Antibody substitutions against a DUF2007 domain-containing protein

The target is a DUF2007 domain-containing protein from Cytophagales: MENWIKIFEDASPVRAEIVKGVLESHGIGAVILDRKESAYKIHGYCEVMVQKENSSIATKIIQDEVTF

The starting antibody Fv, numbered sequentially along each chain: VH: EVQLVQSGAEVKKPGESLKISCKGSGYTSLAFLIGWVRQMPGKGLEWMGMIVIITSFARYSPSFQGQVTISADKSITTAYLQWSSLKASDTAMYYCARIDLKDNGVRWDPWGQGTLVTVSS VL: DIVMTQTPLSSPVTLGQPASISCRSSQSLVNDNGNNRLSWLQQRPGQPPRLLIYKGSDRFSGVPDRFSGSGAGTDFTLKISRVEAEDVGVYYCMQSNVDEATFGGGTKVEIK

Structure prediction before any mutation:
């Protein structure tokens, strides 16, 4: 995970899955990290991670194709 | 033109299994959801659940959680609704609809023609 | 859970006269972008539902301009300025996003 960066986070697992699926349809590998609770957040949330080299492209794809 | 075509009417007995389908055509992208809606005879519309076609990730209304299974086959752009054991109270019209991601899931269009399921002894 | 309440249950209308349907939600339907996640559907007798209005007031493609949606937050209204014979059916409000959806109970519009 050294070269992986968070490009999206949301409390909704559905929204995270949508983001991952859209990215994968463009050939961009994505991984969801399910963070139930953390020391600095008391509510569960999901993070969508991509390789750093794809960060700019992934961000634009999400902006263009998905509205939350 | 995007269209949703549902499988034909079904007549079943209590305890039987059933899988009905909602096949899409005319799509330029797989980045959308399919919602499933029940309408009991003479009653209103009830949301059952929805599925992200590209990932097969499904979400269920609390009233239907554990009662049905929603699935998808993205290679043929088809969503499914299935029961492992039908009850007479499952007698209803079942609709699918496409849910647009670009409108925050607000825009439901098109709708399928409906599948009538009749469950009687 | 969001509860959607429609009134009236039935709206008999003289042909050519206006109809007005109210929808109230138990929670605000305003999303983070300021849009209302509220739609209106029409279901003619024997037909599937059809989208009329989304985002509270946006008319869907091919929907006649005699249909208009208004309201924000928790209170929404669908108006038909001059009811035509083809407008007979049941109208539903619906709140939705990518996570969930809830329908109102429906309002039957009929010609008297």
């Amino acid at each position: 995970m050294e070269n992986w960066i968070k490009i999206f986070e949301d409390a909704s697992p559905v929204r995270a899955e949508i983001v991952k699926g859209v990215l994968e349809s463009h050939g961009i590998g994505a991984v969801i990290l399910d963070r139930k609770e953390s020391a600095y957040k008391i509510h569960g949330y999901c993070e969508v991670m991509v390789q750093k080299e794809n960060s700019s492209i992934a961000t634009k794809i999400i902006q263009d194709e998905v509205t939350f | 033109e995007v269209q949703l075509v549902q499988s034909g009417a079904e007549v079943k007995k209590p305890g039987e299994s059933l899988k009905i389908s909602c096949k899409g055509s005319g799509y330029t992208s797989l980045a959308f959801l399919i919602g499933w809606v029940r309408q009991m005879p003479g009653k209103g519309l009830e949301w059952m659940g929805m599925i992200v076609i590209i990932t097969s990730f499904a979400r269920y209304s609390p009233s239907f959680q554990g009662q049905v299974t929603i699935s998808a086959d993205k290679s043929i752009t088809t969503a499914y609704l299935q029961w492992s054991s039908l009850k007479a109270s499952d007698t209803a019209m079942y609709y699918c609809a496409r849910i647009d991601l670009k409108d925050n899931g607000v825009r439901w269009d098109p709708w399928g023609q409906g599948t009538l399921v009749t469950v009687s002894s | 859970d969001i509860v959607m309440t429609q009134t009236p249950l039935s709206s008999p209308v003289t042909l050519g006269q206006p109809a007005s349907i109210s929808c109230r939600s138990s929670q605000s339907l305003v999303n983070d972008n300021g849009n209302n996640r509220l739609s209106w559907l029409q279901q003619r007798p024997g037909q599937p539902p059809r989208l009329l209005i989304y985002k509270g007031s946006d008319r869907f493609s091919g929907v006649p301009d005699r249909f208009s949606g208004s309201g924000a937050g928790t209170d929404f209204t669908l108006k038909i300025s001059r009811v035509e014979a083809e407008d007979v059916g049941v109208y539903y409000c619906m709140q939705s996003n990518v996570d969930e959806a809830t329908f109102g109970g429906g309002t039957k519009v009929e010609i008297k």

Every structure and binding outcome here is a computer prediction, not a measurement.

1. What happens if we combine VH V106→T in CDR-H3 with VL D32→S and R37→Q in CDR-L1? The variant scores below the starting design, which remains the current lead. None of the original residues touches the target steadily, and the variant cannot be placed reliably, so contacts do not explain the drop.

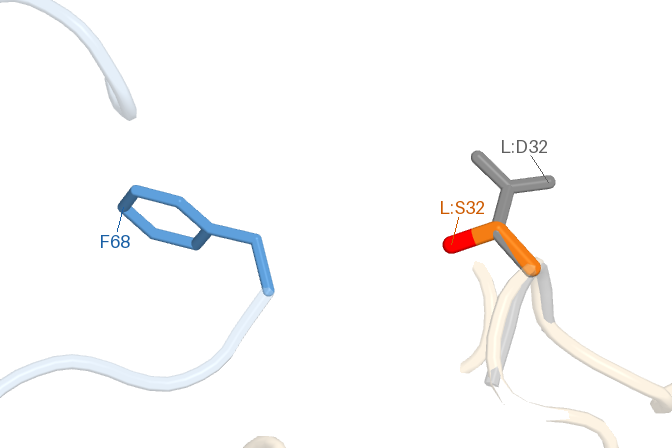
VL D32→S near target F68, overlaid on the earlier pose, with the old side chain gray, the new one orange and the target blue. These views use one predicted model apiece and draw its polar contacts as dashes; only those that persist from model to model count as bonds in the text.

2. Suppose we introduce two lysines, VH R59→K in CDR-H2 and VL D99→K in CDR-L3? Predicted binding is reduced. In the current lead, VH R59 rests against target V14, and VL D99 forms a salt bridge with target R15. Reversing that charge could repel the arginine, but the new pose is uncertain and either substitution may be responsible.

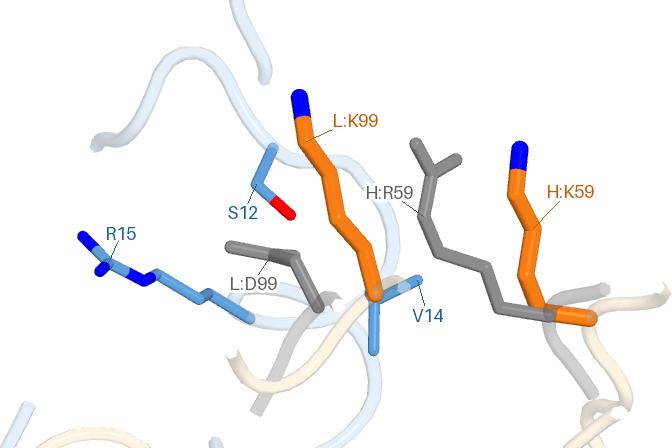
VL D99→K and VH R59→K with target S12, V14 and R15.

3. How about two tyrosines, VH N104→Y in CDR-H3 and VL N97→Y in CDR-L3? This pair ranks lower. VH N104 shares a backbone hydrogen bond with target T67 and leans on F68, while VL N97 has no steady partner. Bulky rings might crowd the target's C-terminal tail, though there is no dependable pose to confirm it.

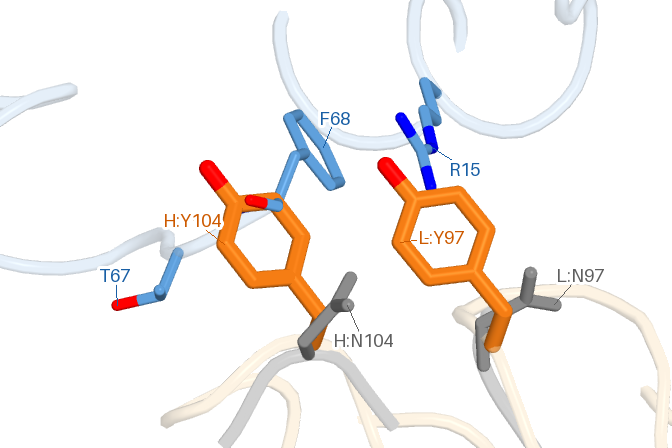
VH N104→Y and VL N97→Y overlaid on the earlier pose, with target R15, T67 and F68.

4. What if VL D99→G simply removes the acidic side chain? Predicted binding is essentially unchanged, and we stay with the starting design. The salt bridge to target R15 goes, as does a hydrogen bond from VH K102 to target T67, while VH L33 meets target I18. The bridge therefore seems dispensable, or at least replaceable.

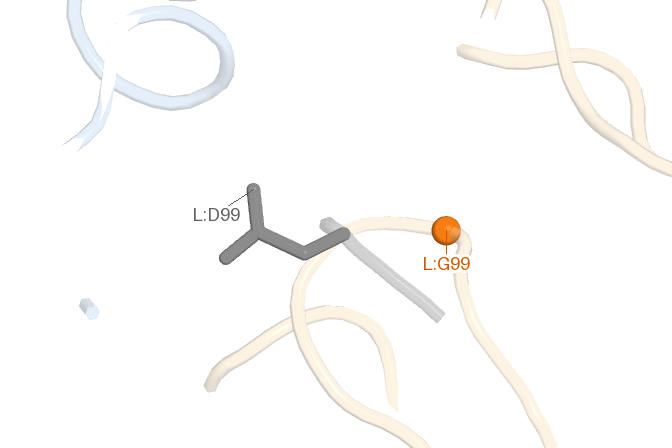
VL D99→G with the old binder overlaid on the new pose and no target residue close enough to draw.

5. What do you expect from VH F57→I in CDR-H2 together with VH K102→H in CDR-H3? The modelled interaction gets weaker. Phenylalanine spans target V14 and E17, whereas the smaller isoleucine reaches only E17. Histidine touches target T67 but gives up lysine's hydrogen bonds to D64 and T67 and its contact with E65. A new bond from VH N104 to target R15 apparently cannot compensate.

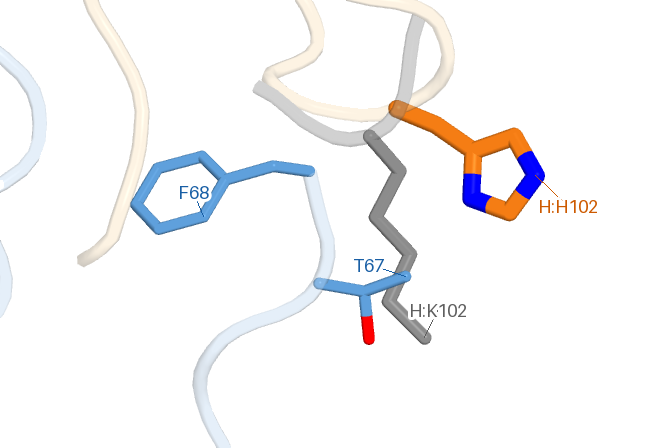
VH K102→H with target T67 and F68, the old binder overlaid on the new pose.

6. Where do VH N104→G and V106→I in CDR-H3, plus VL V98→A in CDR-L3, take us? Predicted binding is improved, and this becomes the current lead. Glycine keeps the backbone bond to target T67, which needs no side chain. Alanine loses valine's contacts with target I18 and F68, and isoleucine has no steady partner. The antibody shifts, bringing VH I54 against target E24 and VH T55 into a hydrogen bond with target E17. Smaller side chains may permit this resettling, but no single substitution can be credited.

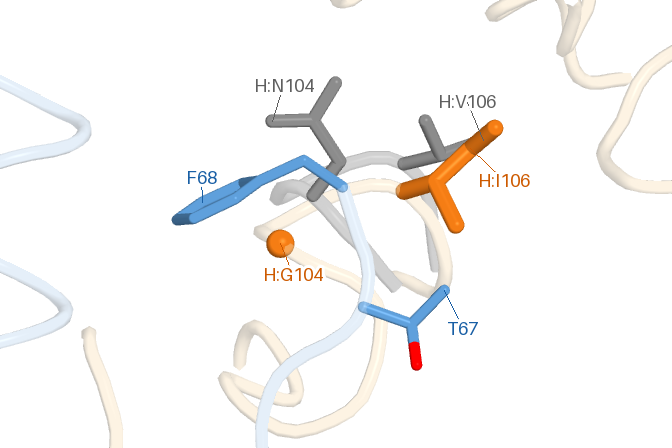
VH N104→G and V106→I with target T67 and F68, the old binder overlaid on the new pose.

7. What follows from redistributing charge through VH L30→R in CDR-H1, VH D103→N in CDR-H3 and VL N97→D? The variant ranks about level and is not kept. All three positions only graze the target beforehand. As the pose moves, VH V52 replaces VH L101 against target I18, and backbone bonds to target T67 are lost without evident net cost.

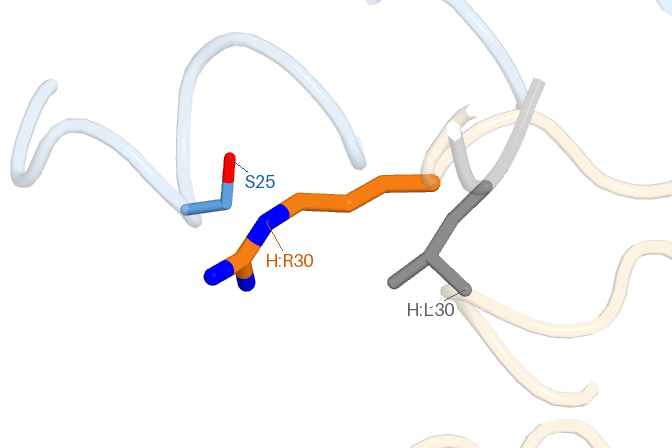
VH L30→R near target S25, the old binder overlaid on the new pose.

8. How does VH R59→L fare on its own? It scores below the current lead. Leucine might seem a natural partner for hydrophobic target V14, yet it scarcely reaches the residue that arginine lay against. The pose shifts too, separating VH A31 from target V22 and VH I54 from target E24 and S25. Arginine's reach and shape probably matter here.

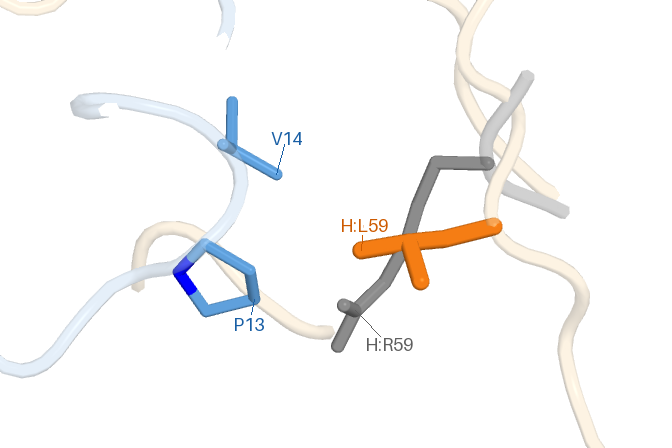
VH R59→L with target P13 and V14.

9. And VH I54→H, in CDR-H2? The modelled interaction gets stronger, giving us a new current lead. Isoleucine lies against target G21, E24 and S25; histidine keeps the latter two and adds a hydrogen bond to the E24 backbone. A ring that both packs and bonds plausibly suits this polar stretch of helix. Elsewhere, VH M50 and V52 close on target I18, VH L101 moves from there to target V66, and VH T55 lets go of target E17 and K20.

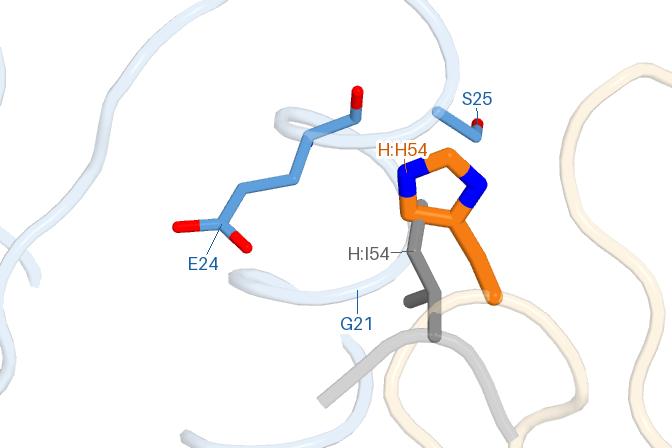
VH I54→H with target G21, E24 and S25.

10. What comes of pairing VH L33→D in CDR-H1 with VL D99→Q? The design ranks far lower, with no trustworthy pose. In the current lead, VH L33 sits against target I18, while VL D99 bonds to target S12 and touches V14. Since VL D99 tolerated glycine earlier, a charge beside hydrophobic target I18 is the likelier cause, although this trial does not isolate it.

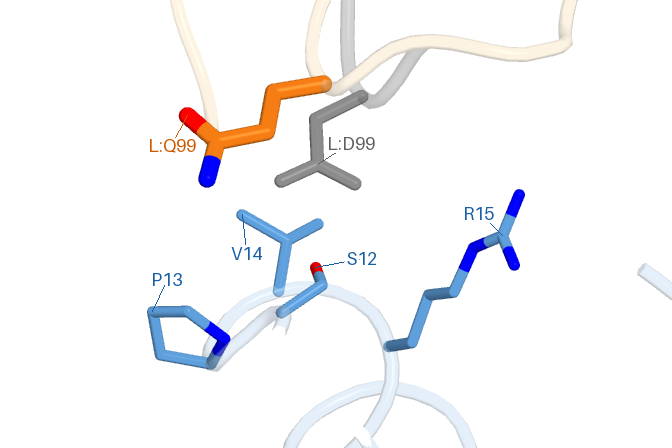
VL D99→Q overlaid on the earlier pose, with target S12, P13, V14 and R15.

11. What does a longer, charged side chain do in VH H54→R? This variant is expected to be a weaker binder. Arginine still touches target E24 but forms no salt bridge, and both the backbone hydrogen bond and the contact with target S25 disappear. Fit appears to count for more here than opposite charge.

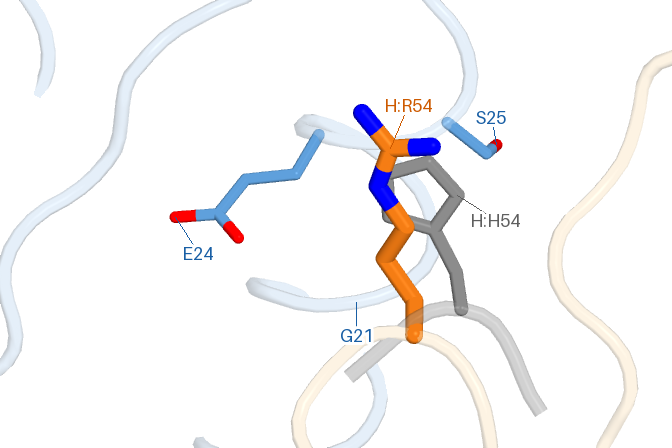
VH H54→R with target G21, E24 and S25.

12. Suppose we make two reversions, VH H54→I and I106→V, and add VL R37→L? Predicted binding is reduced. The pose shifts, and VH I54 touches only target G21. In the current lead, VH I106 and VL R37 both press against target F68, with the arginine also bonding to its backbone; neither replacement holds on. Losses at the helix and the tail could both contribute.

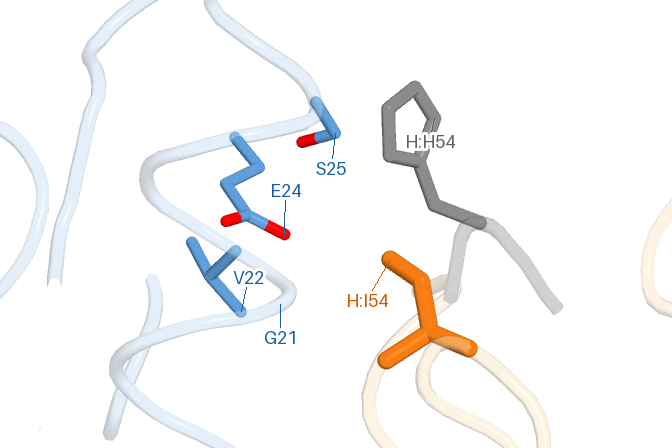
VH H54→I with target G21, V22, E24 and S25.

13. How would you rank VH L101→W and I106→L in CDR-H3, again with VL R37→L? It scores far below the current lead. Tryptophan touches target I18 and F68 but loses leucine's contact with V66 and its backbone bond to T67. Both new leucines miss target F68, and VH H54 loses its bond to target E24. The combination seems to disrupt the fit around the tail, however hydrophobic the replacements are.

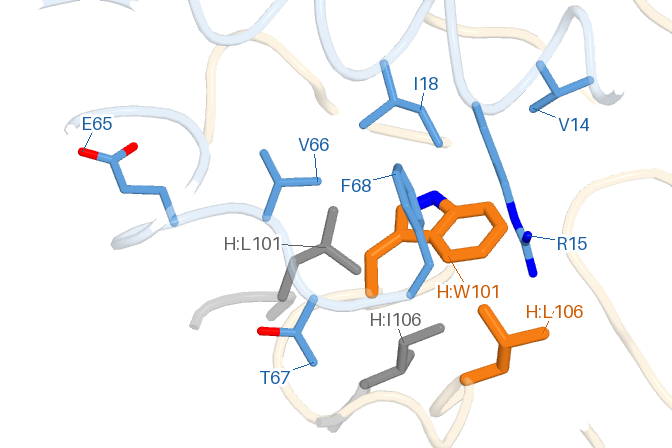
VH L101→W and I106→L with target residues including I18, V66, T67 and F68.

14. What does VH L30→R do by itself? Predicted binding stays about the same, so the current lead keeps its leucine. That leucine touches target S25, whereas arginine reaches target H26 and forms a salt bridge with E65. The cost of taking charged groups out of water may cancel the attraction.

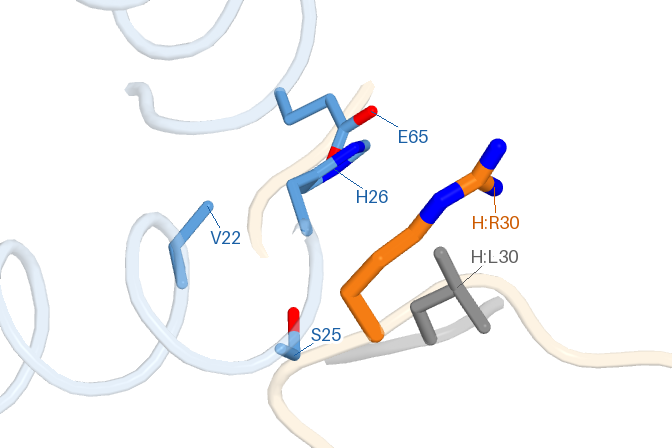
VH L30→R with target V22, S25, H26 and E65.

15. What about VH L30→I and H54→I, with VL E100→D in CDR-L3? The modelled interaction weakens. VH I30 loses touch with target S25, and VL position 100 makes no steady contact either way. VH I54 lies along the helix but cannot supply histidine's hydrogen bond to target E24. Given trial 9, that reversion is the likeliest explanation.

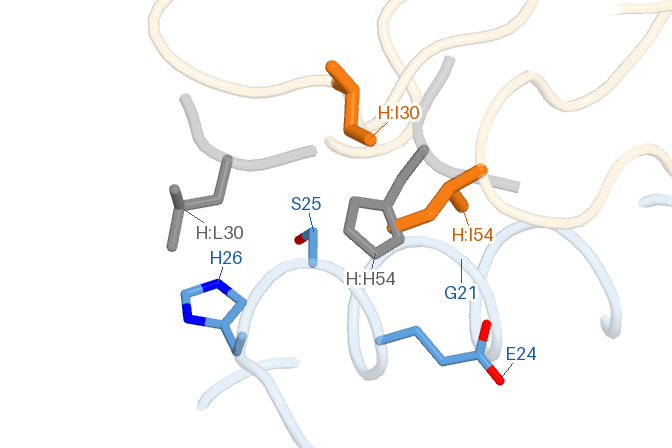
VH H54→I and L30→I with target G21, E24, S25 and H26.

16. What results from two conservative substitutions in CDR-H3, VH D103→N and R107→K? The variant ranks higher and becomes the current lead. Neither position contacts the target steadily before or after, and VL R37 even loses its hydrogen bond to target F68, so contacts do not explain the gain. Removing a negative charge might suit this acidic surface, but the trial 7 combination also included VH D103→N and brought no improvement.

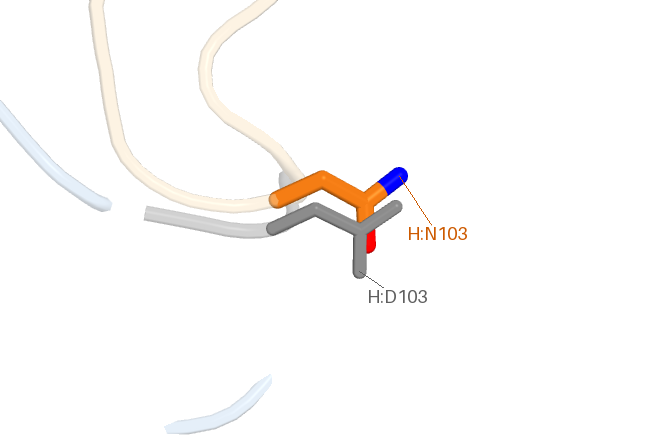
VH D103→N, with no target residue close enough to draw.

The best design overall comes from trial 16 and ranks far above the start. It carries VH I54→H, D103→N, N104→G, V106→I and R107→K, along with VL V98→A.

Its sequence: VH: EVQLVQSGAEVKKPGESLKISCKGSGYTSLAFLIGWVRQMPGKGLEWMGMIVIHTSFARYSPSFQGQVTISADKSITTAYLQWSSLKASDTAMYYCARIDLKNGGIKWDPWGQGTLVTVSS VL: DIVMTQTPLSSPVTLGQPASISCRSSQSLVNDNGNNRLSWLQQRPGQPPRLLIYKGSDRFSGVPDRFSGSGAGTDFTLKISRVEAEDVGVYYCMQSNADEATFGGGTKVEIK

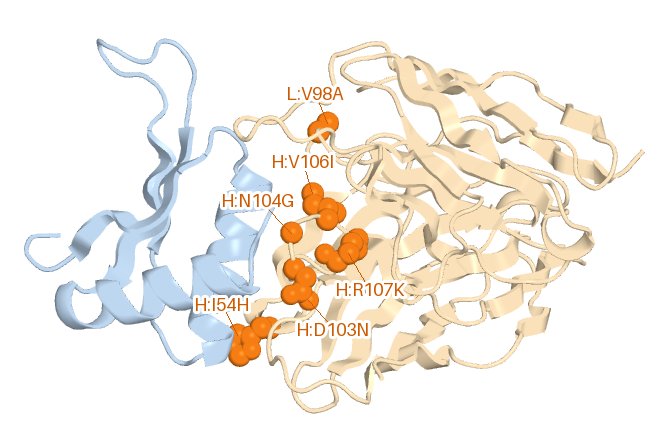
The final complex, with the target pale blue, the binder pale orange and side chains that differ from the start as orange spheres.

So what does this target want from a binder? Along its helix, the predictions favor hydrophobic cover: VH L33, M50 and V52 around target I18, and VH A31 against target V22. They favor aromatic VH F57 and long VH R59 at target V14. The clearest single gain is histidine at VH 54, which packs against target E24 and S25 while bonding to the backbone.

At the target's tail, they favor leucine at VH 101, touching target V66 and F68 and pairing with the T67 backbone. VH I106 and VL R37 flank target F68, VL N31 bonds to its backbone, and VH K102 lies against target E65. Small residues at VH 104 and VL 98 are supported only as part of a combination, as are VH N103 and K107.

The predictions argue against isoleucine or arginine at VH 54 and leucine at VH 59. Less certainly, because the substitutions came in groups, they discourage charge beside target I18, large rings at VH 101 or 104, and replacing VL R37. Salt bridges alone seem to offer little: neither losing one to target R15 nor gaining one to target E65 appreciably changes predicted binding.